Client: The target is a DUF4325 domain-containing protein from Brachyspira, possibly just one domain of it: MKLVKKYIVLYKDFSPSPFGRYRTDSDVSGEVFREDCLIPSLNKYDKITINLDKLDGIGPSFWDEAFAGLIIHKNYTLDEINKKIQFECSDDKFLIKYIKSFMEKASNLVKK

The starting nanobody is: EVQLVESGGGLVQAGGSLRLSCVASGIDFLLDFLAWYRQPPGNERDWVATIGRKRTSYADSVKGRFTVSRDNAKNTLYLQMNSLEPEDTATYYCWDDARGIWGQGTLVTVSS

Modelled complex:
Amino acid sequence: MKLVKKYIVLYKDFSPSPFGRYRTDSDVSGEVFREDCLIPSLNKYDKITINLDKLDGIGPSFWDEAFAGLIIHKNYTLDEINKKIQFECSDDKFLIKYIKSFMEKASNLVKK
Amino acid sequence: EVQLVESGGGLVQAGGSLRLSCVASGIDFLLDFLAWYRQPPGNERDWVATIGRKRTSYADSVKGRFTVSRDNAKNTLYLQMNSLEPEDTATYYCWDDARGIWGQGTLVTVSS
């Protein structure tokens, strides 16, 4: 039986300064977050809220690999992700839309 | 092929200033996300500053003292470092997030 909800504060629970795409780029890369944090949580919980506050200087490769990588590499659909993952960000109103744009692009690419 | 070459490092007394440059060769690279990192002797590589499409961001330890900028006509990223402290001693690297590449680094030594 799955647990109901998990709350992740990316800044505190993963890294105050994530960067890079692959494990070979850094220990706090998008691949590391996806494989070691995000997927285990998706398997254990029905819904995950990810708080993005205080994250400055995070490159697009991190976001793309962490979240769009669920679609490209892990066979999630955009609909599944939208049901299971909710984002919060109070200090950068464009960040959530920015992250979602990578997932939308990945979803369109895999439908071919 | 794109290469990143940092310059401008050297020995400086505490309270002094340096300006680092990172010149890109190859094709237009400076439309996207670029960053400065530093690696203090015997330590991990730490984020310093980022310049993206819409805004700049700085690590708390350098806010108010360092300024990142770019000159797109010269494919050059700059880091102006003021009020330098001994703890700023490190090899400074520029990072191109889109391509996943580092420059060779330039050493900054701040003596007391």

Where does it sit?

Consultant: On target loop residues Ser17, Phe19, Gly20, Asp56 through Gly59 and Asp92, and helical residues Asp25, Pro60 and Ser61. Numbering is sequential along each chain, not by an antibody scheme. All structures and binding effects here are a model's predictions, presumably reasonable but unmeasured.

Client: What does the nanobody mutant p.Arg53Leu + p.Arg55Lys + p.Arg99Asn + p.Gly100Asp do?

Consultant: Of these, only Arg55 in CDR2 has steady contacts, salt bridges to target Asp56 and Asp92. The mutant is a far poorer predicted binder than the start, with no reliable pose. It sheds two positive charges and adds a negative one, which may suit this acidic site badly.

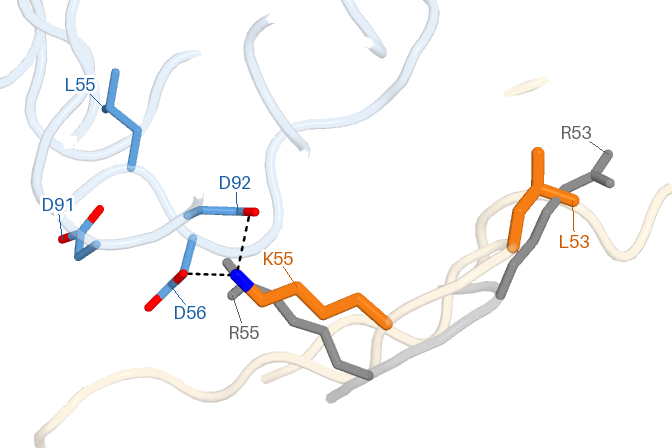
Changes p.Arg55Lys and p.Arg53Leu near target Asp56 and Asp92, with old side chains gray, new ones orange and target residues blue. Here and below, any dashes link polar atoms that lie close in one sampled model; a bond that most other predictions lack is treated as absent in the text.

Client: And p.Phe33Leu + p.Ser57Ala?

Consultant: Phe33 in CDR1 lies across target Gly57 through Pro60, and Ser57 in CDR2 rests against target Asp56. Predicted affinity drops sharply, and the pose becomes uncertain. Glycines leave backbone exposed, which a flat ring probably covers better than leucine, though the lost hydroxyl could matter too.

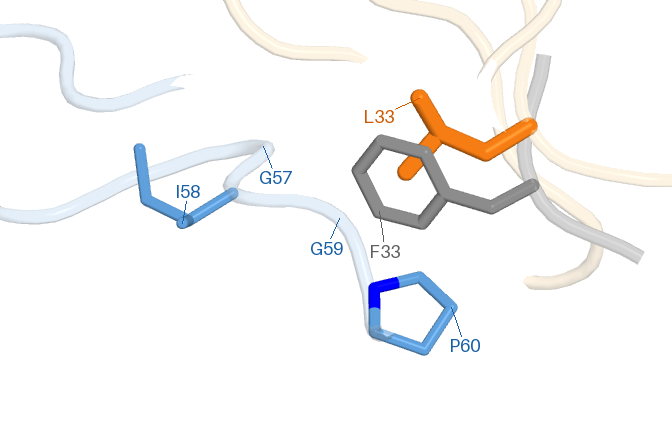
Change p.Phe33Leu beside target Gly57 through Pro60.

Client: What about p.Arg55Glu + p.Ser57Asp + p.Trp95His + p.Asp97Gly?

Consultant: Besides the two CDR2 contacts, this alters CDR3, where Trp95 touches target Asp25, and Asp97 meets target Gly59 through Ser61, hydrogen bonding to that serine's side chain and backbone. The mutant is far inferior by the score and cannot be placed confidently. The new acids plausibly repel target Asp56, while glycine loses the side-chain bonds.

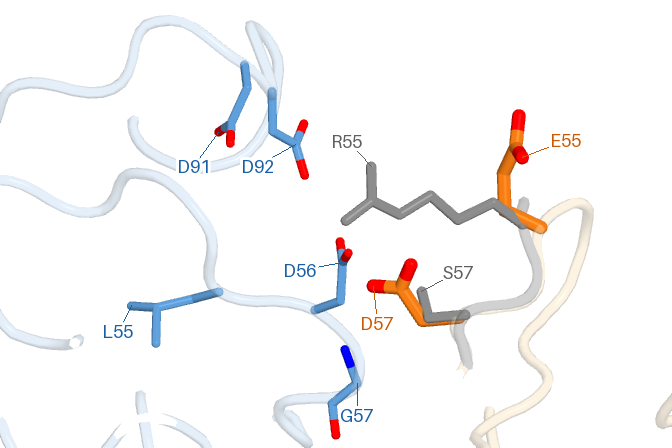
Changes p.Arg55Glu and p.Ser57Asp, overlaid on the earlier pose, near target Asp56 and Asp92.

Client: How does p.Arg55Ser + p.Ser57Ala + p.Asp97Ile fare?

Consultant: The old residues hold target Asp56, Asp92 and Ser61. These changes are expected to reduce affinity greatly, and no dependable pose emerges. Serine cannot form salt bridges, nor an isoleucine side chain hydrogen bonds, so two polar anchors presumably go together.

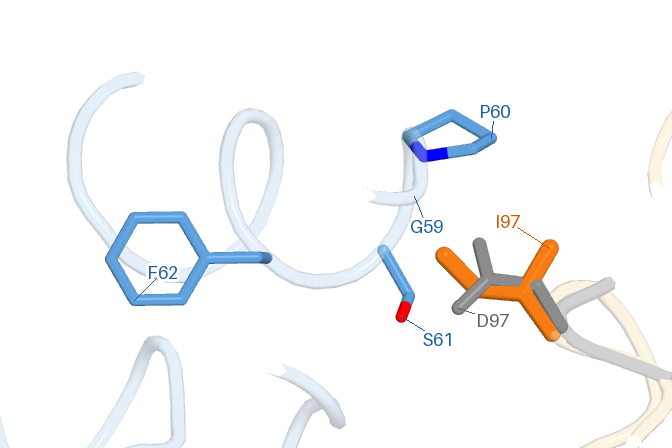
Change p.Asp97Ile, overlaid on the earlier pose, near target Gly59 through Phe62.

Client: And p.Asp32Glu + p.Phe33Tyr + p.Ala98Phe + p.Gly100Ser?

Consultant: Only Phe33, over the target's glycine-rich loop, has a steady contact. This is a poorer predicted binder, with an uncertain pose. Tyrosine's hydroxyl or the bulk at 98 might fit badly, but neither is tested alone.

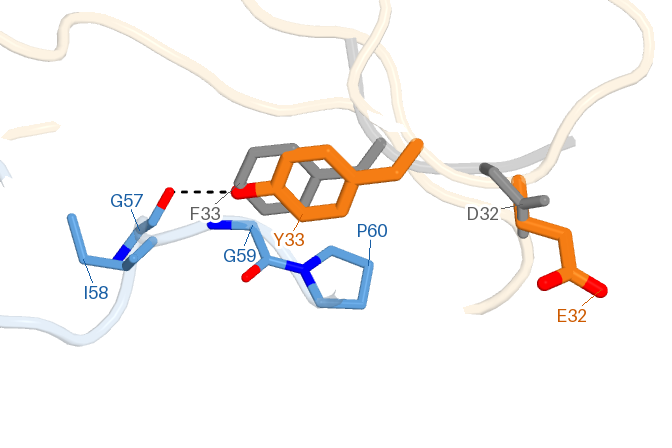
Changes p.Phe33Tyr and p.Asp32Glu near target Gly57 through Pro60.

Client: What happens with p.Phe33Trp + p.Ser57Tyr + p.Asp97Ile?

Consultant: Those positions cover the target from Asp56 to Ser61. By the score the mutant is much inferior, and its placement is unresolved. Isoleucine again removes the carboxylate facing target Ser61, and tyrosine may crowd target Asp56.

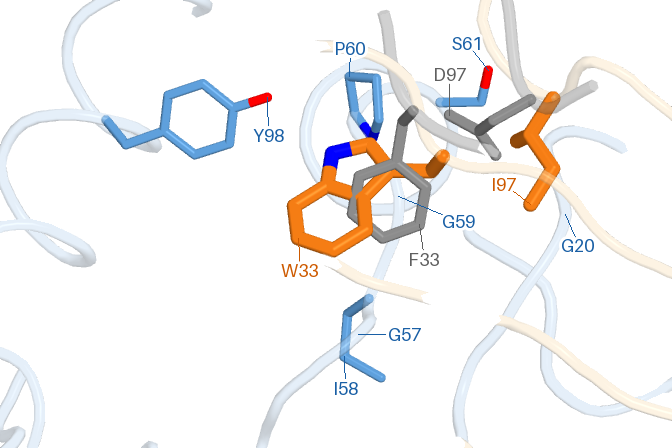
Changes p.Asp97Ile and p.Phe33Trp near target Gly57 through Ser61 and Tyr98.

Client: And p.Arg55Ser + p.Ser57Leu?

Consultant: Both old residues meet target Asp56, and Arg55 also reaches target Asp92. A large fall in affinity is expected, with no trustworthy pose. The likely cost is leaving those carboxylates without a positive partner and beside a greasy side chain.

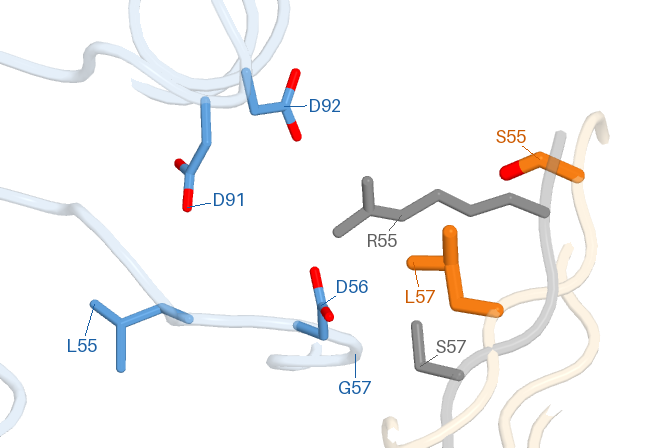
Changes p.Ser57Leu and p.Arg55Ser near target Asp56 and Asp92.

Client: What of p.Phe33Ile + p.Arg55Lys + p.Ser57Gly + p.Asp97Trp?

Consultant: The originals touch target Asp56 through Ser61, plus Asp92. The mutant is a much poorer predicted binder and finds no settled position. Lysine keeps the charge, so I suspect the lost ring or the bulky indole facing target Ser61.

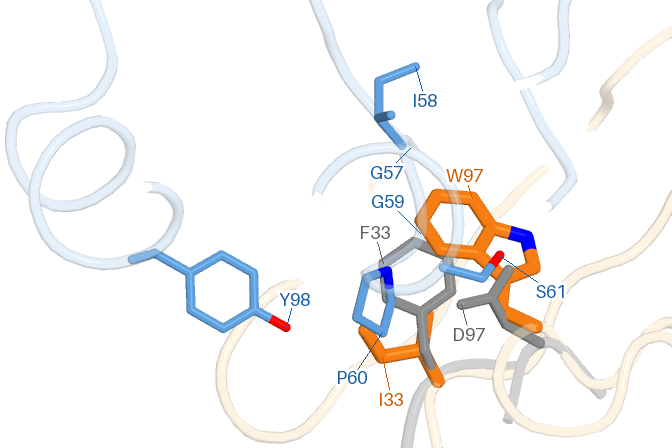
Changes p.Asp97Trp and p.Phe33Ile, overlaid on the earlier pose, near target Gly57 through Ser61.

Client: How about p.Phe33Leu + p.Thr50Ser + p.Ser57Thr + p.Asp97Glu?

Consultant: Thr50 in CDR2 sits against target Gly57 and hydrogen bonds to its backbone, while the others line target Asp56 through Ser61. Modelled affinity falls steeply, leaving no credible pose. Each change is conservative, so shape and reach may matter as much as chemical class.

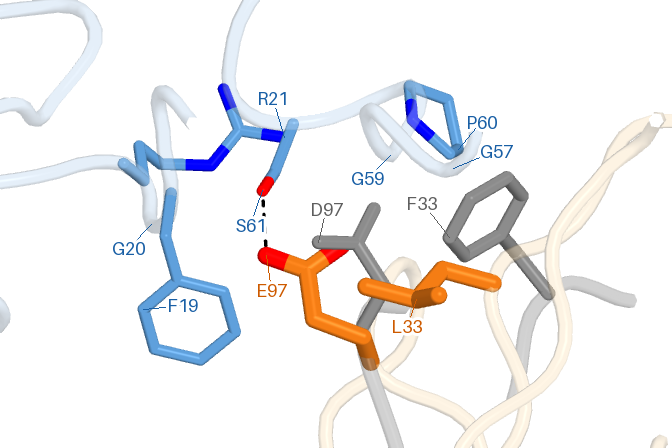
Changes p.Phe33Leu and p.Asp97Glu near target Phe19 and Gly59 through Ser61.

Client: And p.Phe33His + p.Ser57Arg?

Consultant: Phe33 covers target Gly57 through Pro60, and Ser57 adjoins target Asp56. The mutant is inferior by the score, its pose doubtful. Histidine is smaller and more polar than phenylalanine, and arginine may be too long here despite its complementary charge.

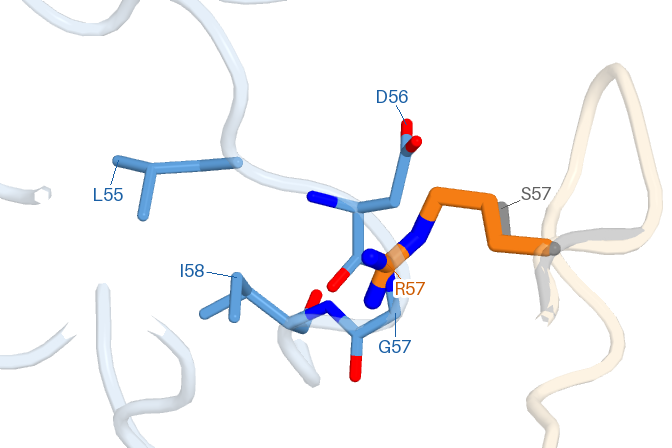
Change p.Ser57Arg, overlaid on the earlier pose, near target Leu55 through Ile58.

Client: What does p.Asp32Ser + p.Phe33Trp + p.Lys54Arg do?

Consultant: Phe33 lies on that same target loop, while Asp32 and Lys54 lack steady contacts. The combination is expected to enhance affinity and becomes the current lead. Trp33 covers target Ile58 through Pro60 but not Gly57, and Ser32 and Arg54 find no steady partner. Contacts alone don't explain the gain, though removing an acid may help near an acidic site.

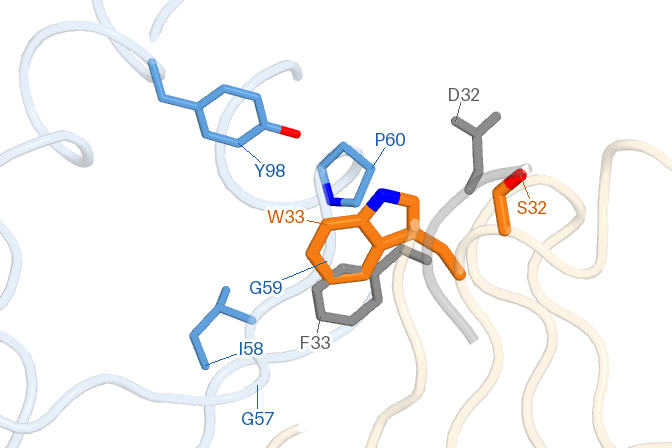
Changes p.Phe33Trp and p.Asp32Ser near target Gly57 through Pro60 and Tyr98.

Client: From that lead, what about p.Thr50Pro + p.Ser57Asp + p.Asp97Asn + p.Gly100Tyr?

Consultant: Here Thr50 touches target Gly57, Ser57 and Asp97 hydrogen bond to target Asp56 and Ser61 respectively, and Gly100 grazes target Asp25. The mutant is far inferior by the score, without a convincing pose. Proline may distort CDR2, and the new aspartate probably repels target Asp56.

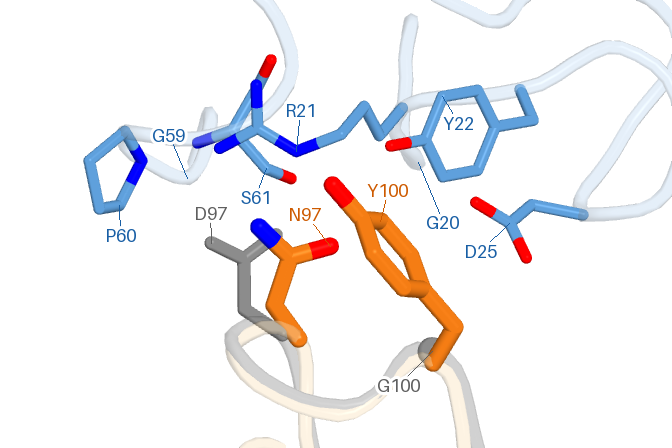
Changes p.Asp97Asn and p.Gly100Tyr, overlaid on the earlier pose, near target Asp25 and Ser61.

Client: And p.Phe29Val + p.Trp33Phe + p.Ala98Lys + p.Gly100Ser?

Consultant: Trp33 covers target Ile58 through Pro60, Gly100 skims target Asp25, and the other two have no steady contact. This is a better predicted binder, so it becomes the current lead. Phe33 covers the same residues, Ser100 hydrogen bonds to target Asp25, and Lys98 brushes target Ser61. Val29 has no steady partner, and binder Trp95 loses a contact with target Gly20. The new bond may contribute, although Ser100 also appears in an earlier, poorer mutant.

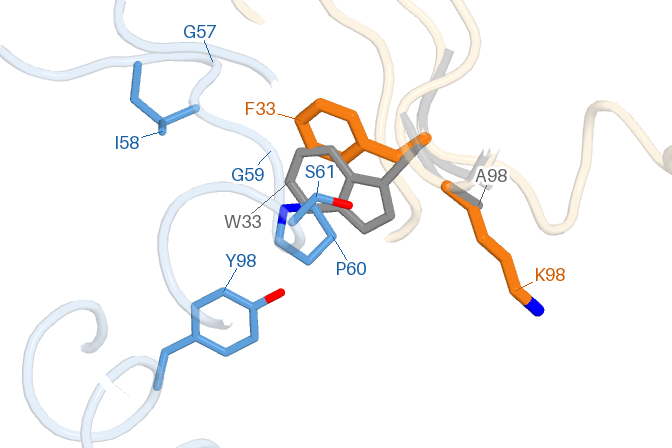
Changes p.Trp33Phe and p.Ala98Lys near target Ile58 through Ser61 and Tyr98.

Client: How does p.Arg54Met + p.Ser57Gly + p.Tyr58Phe + p.Asp97Glu compare?

Consultant: Arg54 has no steady partner, Ser57 hydrogen bonds to target Asp56, Tyr58 just reaches that residue, and Asp97 bonds to target Ser61. Against the current lead, predicted affinity is much reduced and the pose is unreliable. Glycine lacks the hydroxyl, and glutamate may overshoot target Ser61.

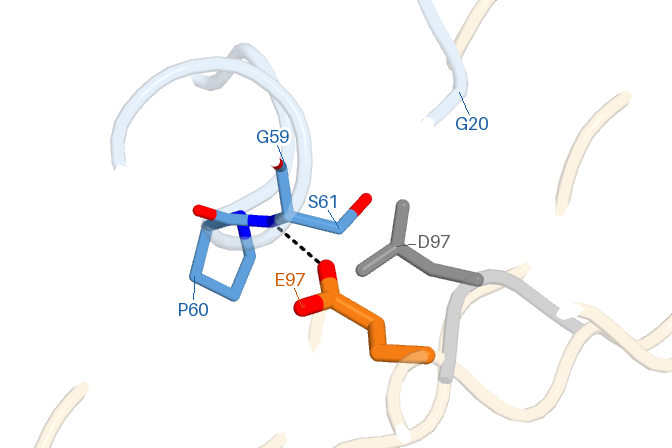
Change p.Asp97Glu near target Gly20 and Gly59 through Ser61.

Client: And p.Leu30Gly + p.Arg55Lys?

Consultant: Leu30 in CDR1 has no steady contact, while Arg55 pairs with target Asp56 and Asp92. The mutant is superior by the score and takes over as the current lead. Lys55 keeps both salt bridges, and Gly30 adds no steady contact, so the contacts leave the gain unexplained. Lysine alone probably doesn't account for the earlier poorer mutants containing it.

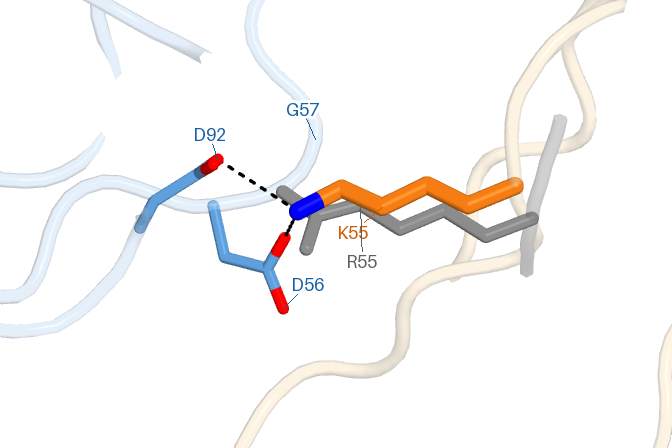
Change p.Arg55Lys near target Asp56, Gly57 and Asp92.

Client: What about p.Phe33Leu + p.Thr50Ile + p.Tyr58Met?

Consultant: Phe33 rests on target Ile58 through Pro60, Thr50 bonds to the backbone of target Gly57, and Tyr58 grazes target Asp56. These changes are expected to reduce affinity severely, and the pose is undetermined. Losing both the ring and threonine's hydroxyl plausibly loosens the hold on that loop.

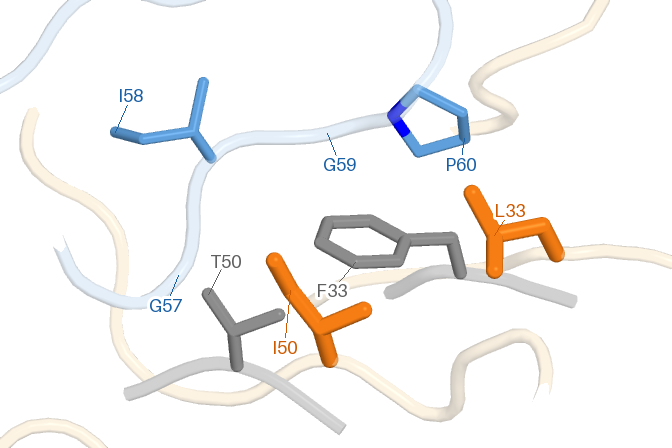
Changes p.Phe33Leu and p.Thr50Ile near target Gly57 through Pro60.

Client: And p.Phe33Val + p.Thr50Asn + p.Arg54Asn + p.Lys55Asn?

Consultant: Phe33 and Thr50 hold the target's glycine-rich loop, Lys55 bridges target Asp56 and Asp92, and Arg54 has no steady contact. The result is a far poorer predicted binder that cannot be positioned with confidence. Valine likely covers too little, and neutral asparagine cannot replace the salt bridges.

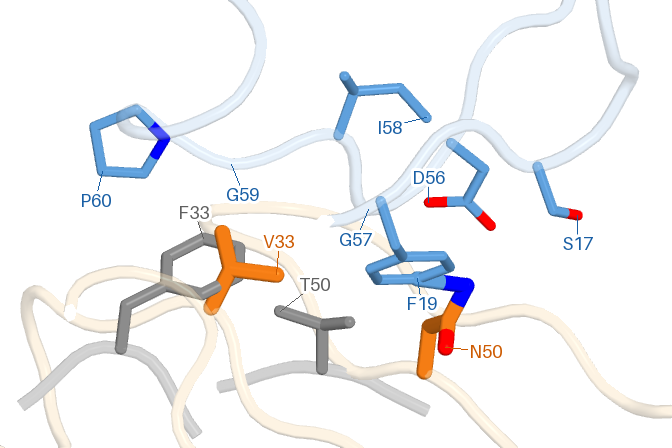
Changes p.Phe33Val and p.Thr50Asn near target Phe19 and Asp56 through Pro60.

Client: What does p.Phe33Leu + p.Lys55Arg + p.Tyr58Leu + p.Trp95Tyr do?

Consultant: Phe33 covers target Ile58 through Pro60, Lys55 bridges the two target aspartates, Tyr58 skims target Asp56, and Trp95 now leans on target Phe19. By the score the mutant is greatly inferior, with no clear pose. Arginine serves in earlier leads, so the lost or smaller rings are likelier causes.

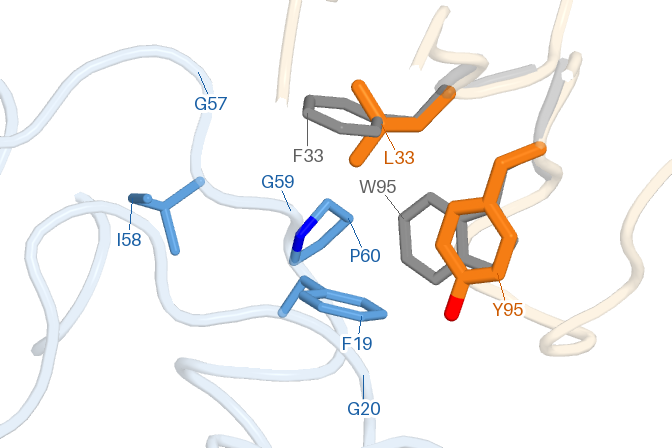
Changes p.Phe33Leu and p.Trp95Tyr, overlaid on the earlier pose, near target Phe19 and Gly57 through Pro60.

Client: And p.Phe33Ile + p.Ser100Ile?

Consultant: Phe33 lies on target Ile58 through Pro60, and Ser100 hydrogen bonds to target Asp25. Expected affinity falls a long way, and no pose is convincing. Branched isoleucine probably mimics neither the flat ring nor the hydroxyl.

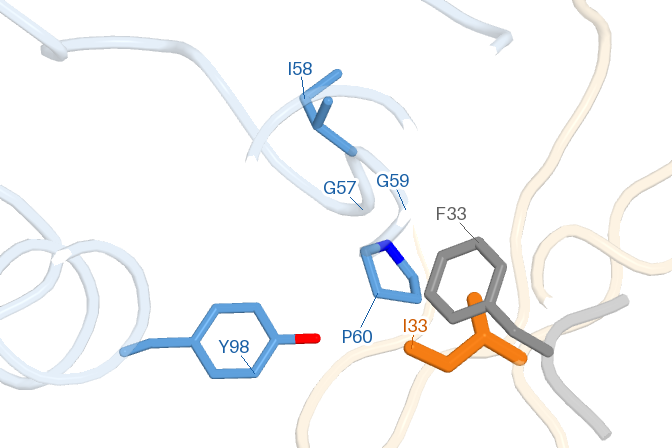
Change p.Phe33Ile near target Gly57 through Pro60 and Tyr98.

Client: Which design comes out best overall?

Consultant: The current lead, which differs from the start by p.Phe29Val + p.Leu30Gly + p.Asp32Ser + p.Lys54Arg + p.Arg55Lys + p.Ala98Lys + p.Gly100Ser. It is a far better predicted binder than the start, with a moderately confident interface. Its sequence is: EVQLVESGGGLVQAGGSLRLSCVASGIDVGLSFLAWYRQPPGNERDWVATIGRRKTSYADSVKGRFTVSRDNAKNTLYLQMNSLEPEDTATYYCWDDKRSIWGQGTLVTVSS

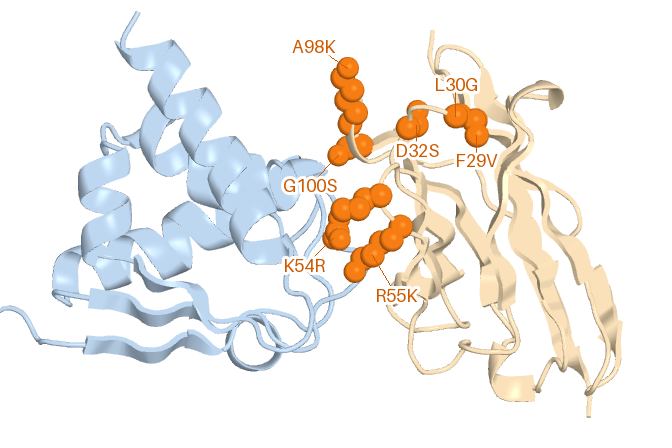
The whole final complex, with the target pale blue, the binder pale orange and side chains differing from the start as orange spheres.

Client: So what does this target want from a binder?

Consultant: The predictions favor phenylalanine or tryptophan at binder position 33, over target Ile58 through Pro60, and lysine or arginine at 55, between target Asp56 and Asp92. They favor short polar partners elsewhere: Thr50 for the backbone of target Gly57, Ser57 for target Asp56, Asp97 for target Ser61, and perhaps Ser100 for target Asp25. Binder Trp95 and framework Tyr37 and Trp102 surround target Phe19, while framework Trp47 rests on target Asp56 and Gly57.

They disfavor aliphatic residues at 33, acids facing target Asp56, losing the charge at 55, and replacing Thr50, Ser57 or Asp97, even conservatively. Every mutant combines changes, so these preferences are inferences. The predicted gains come from keeping that core chemistry while varying the residues around it.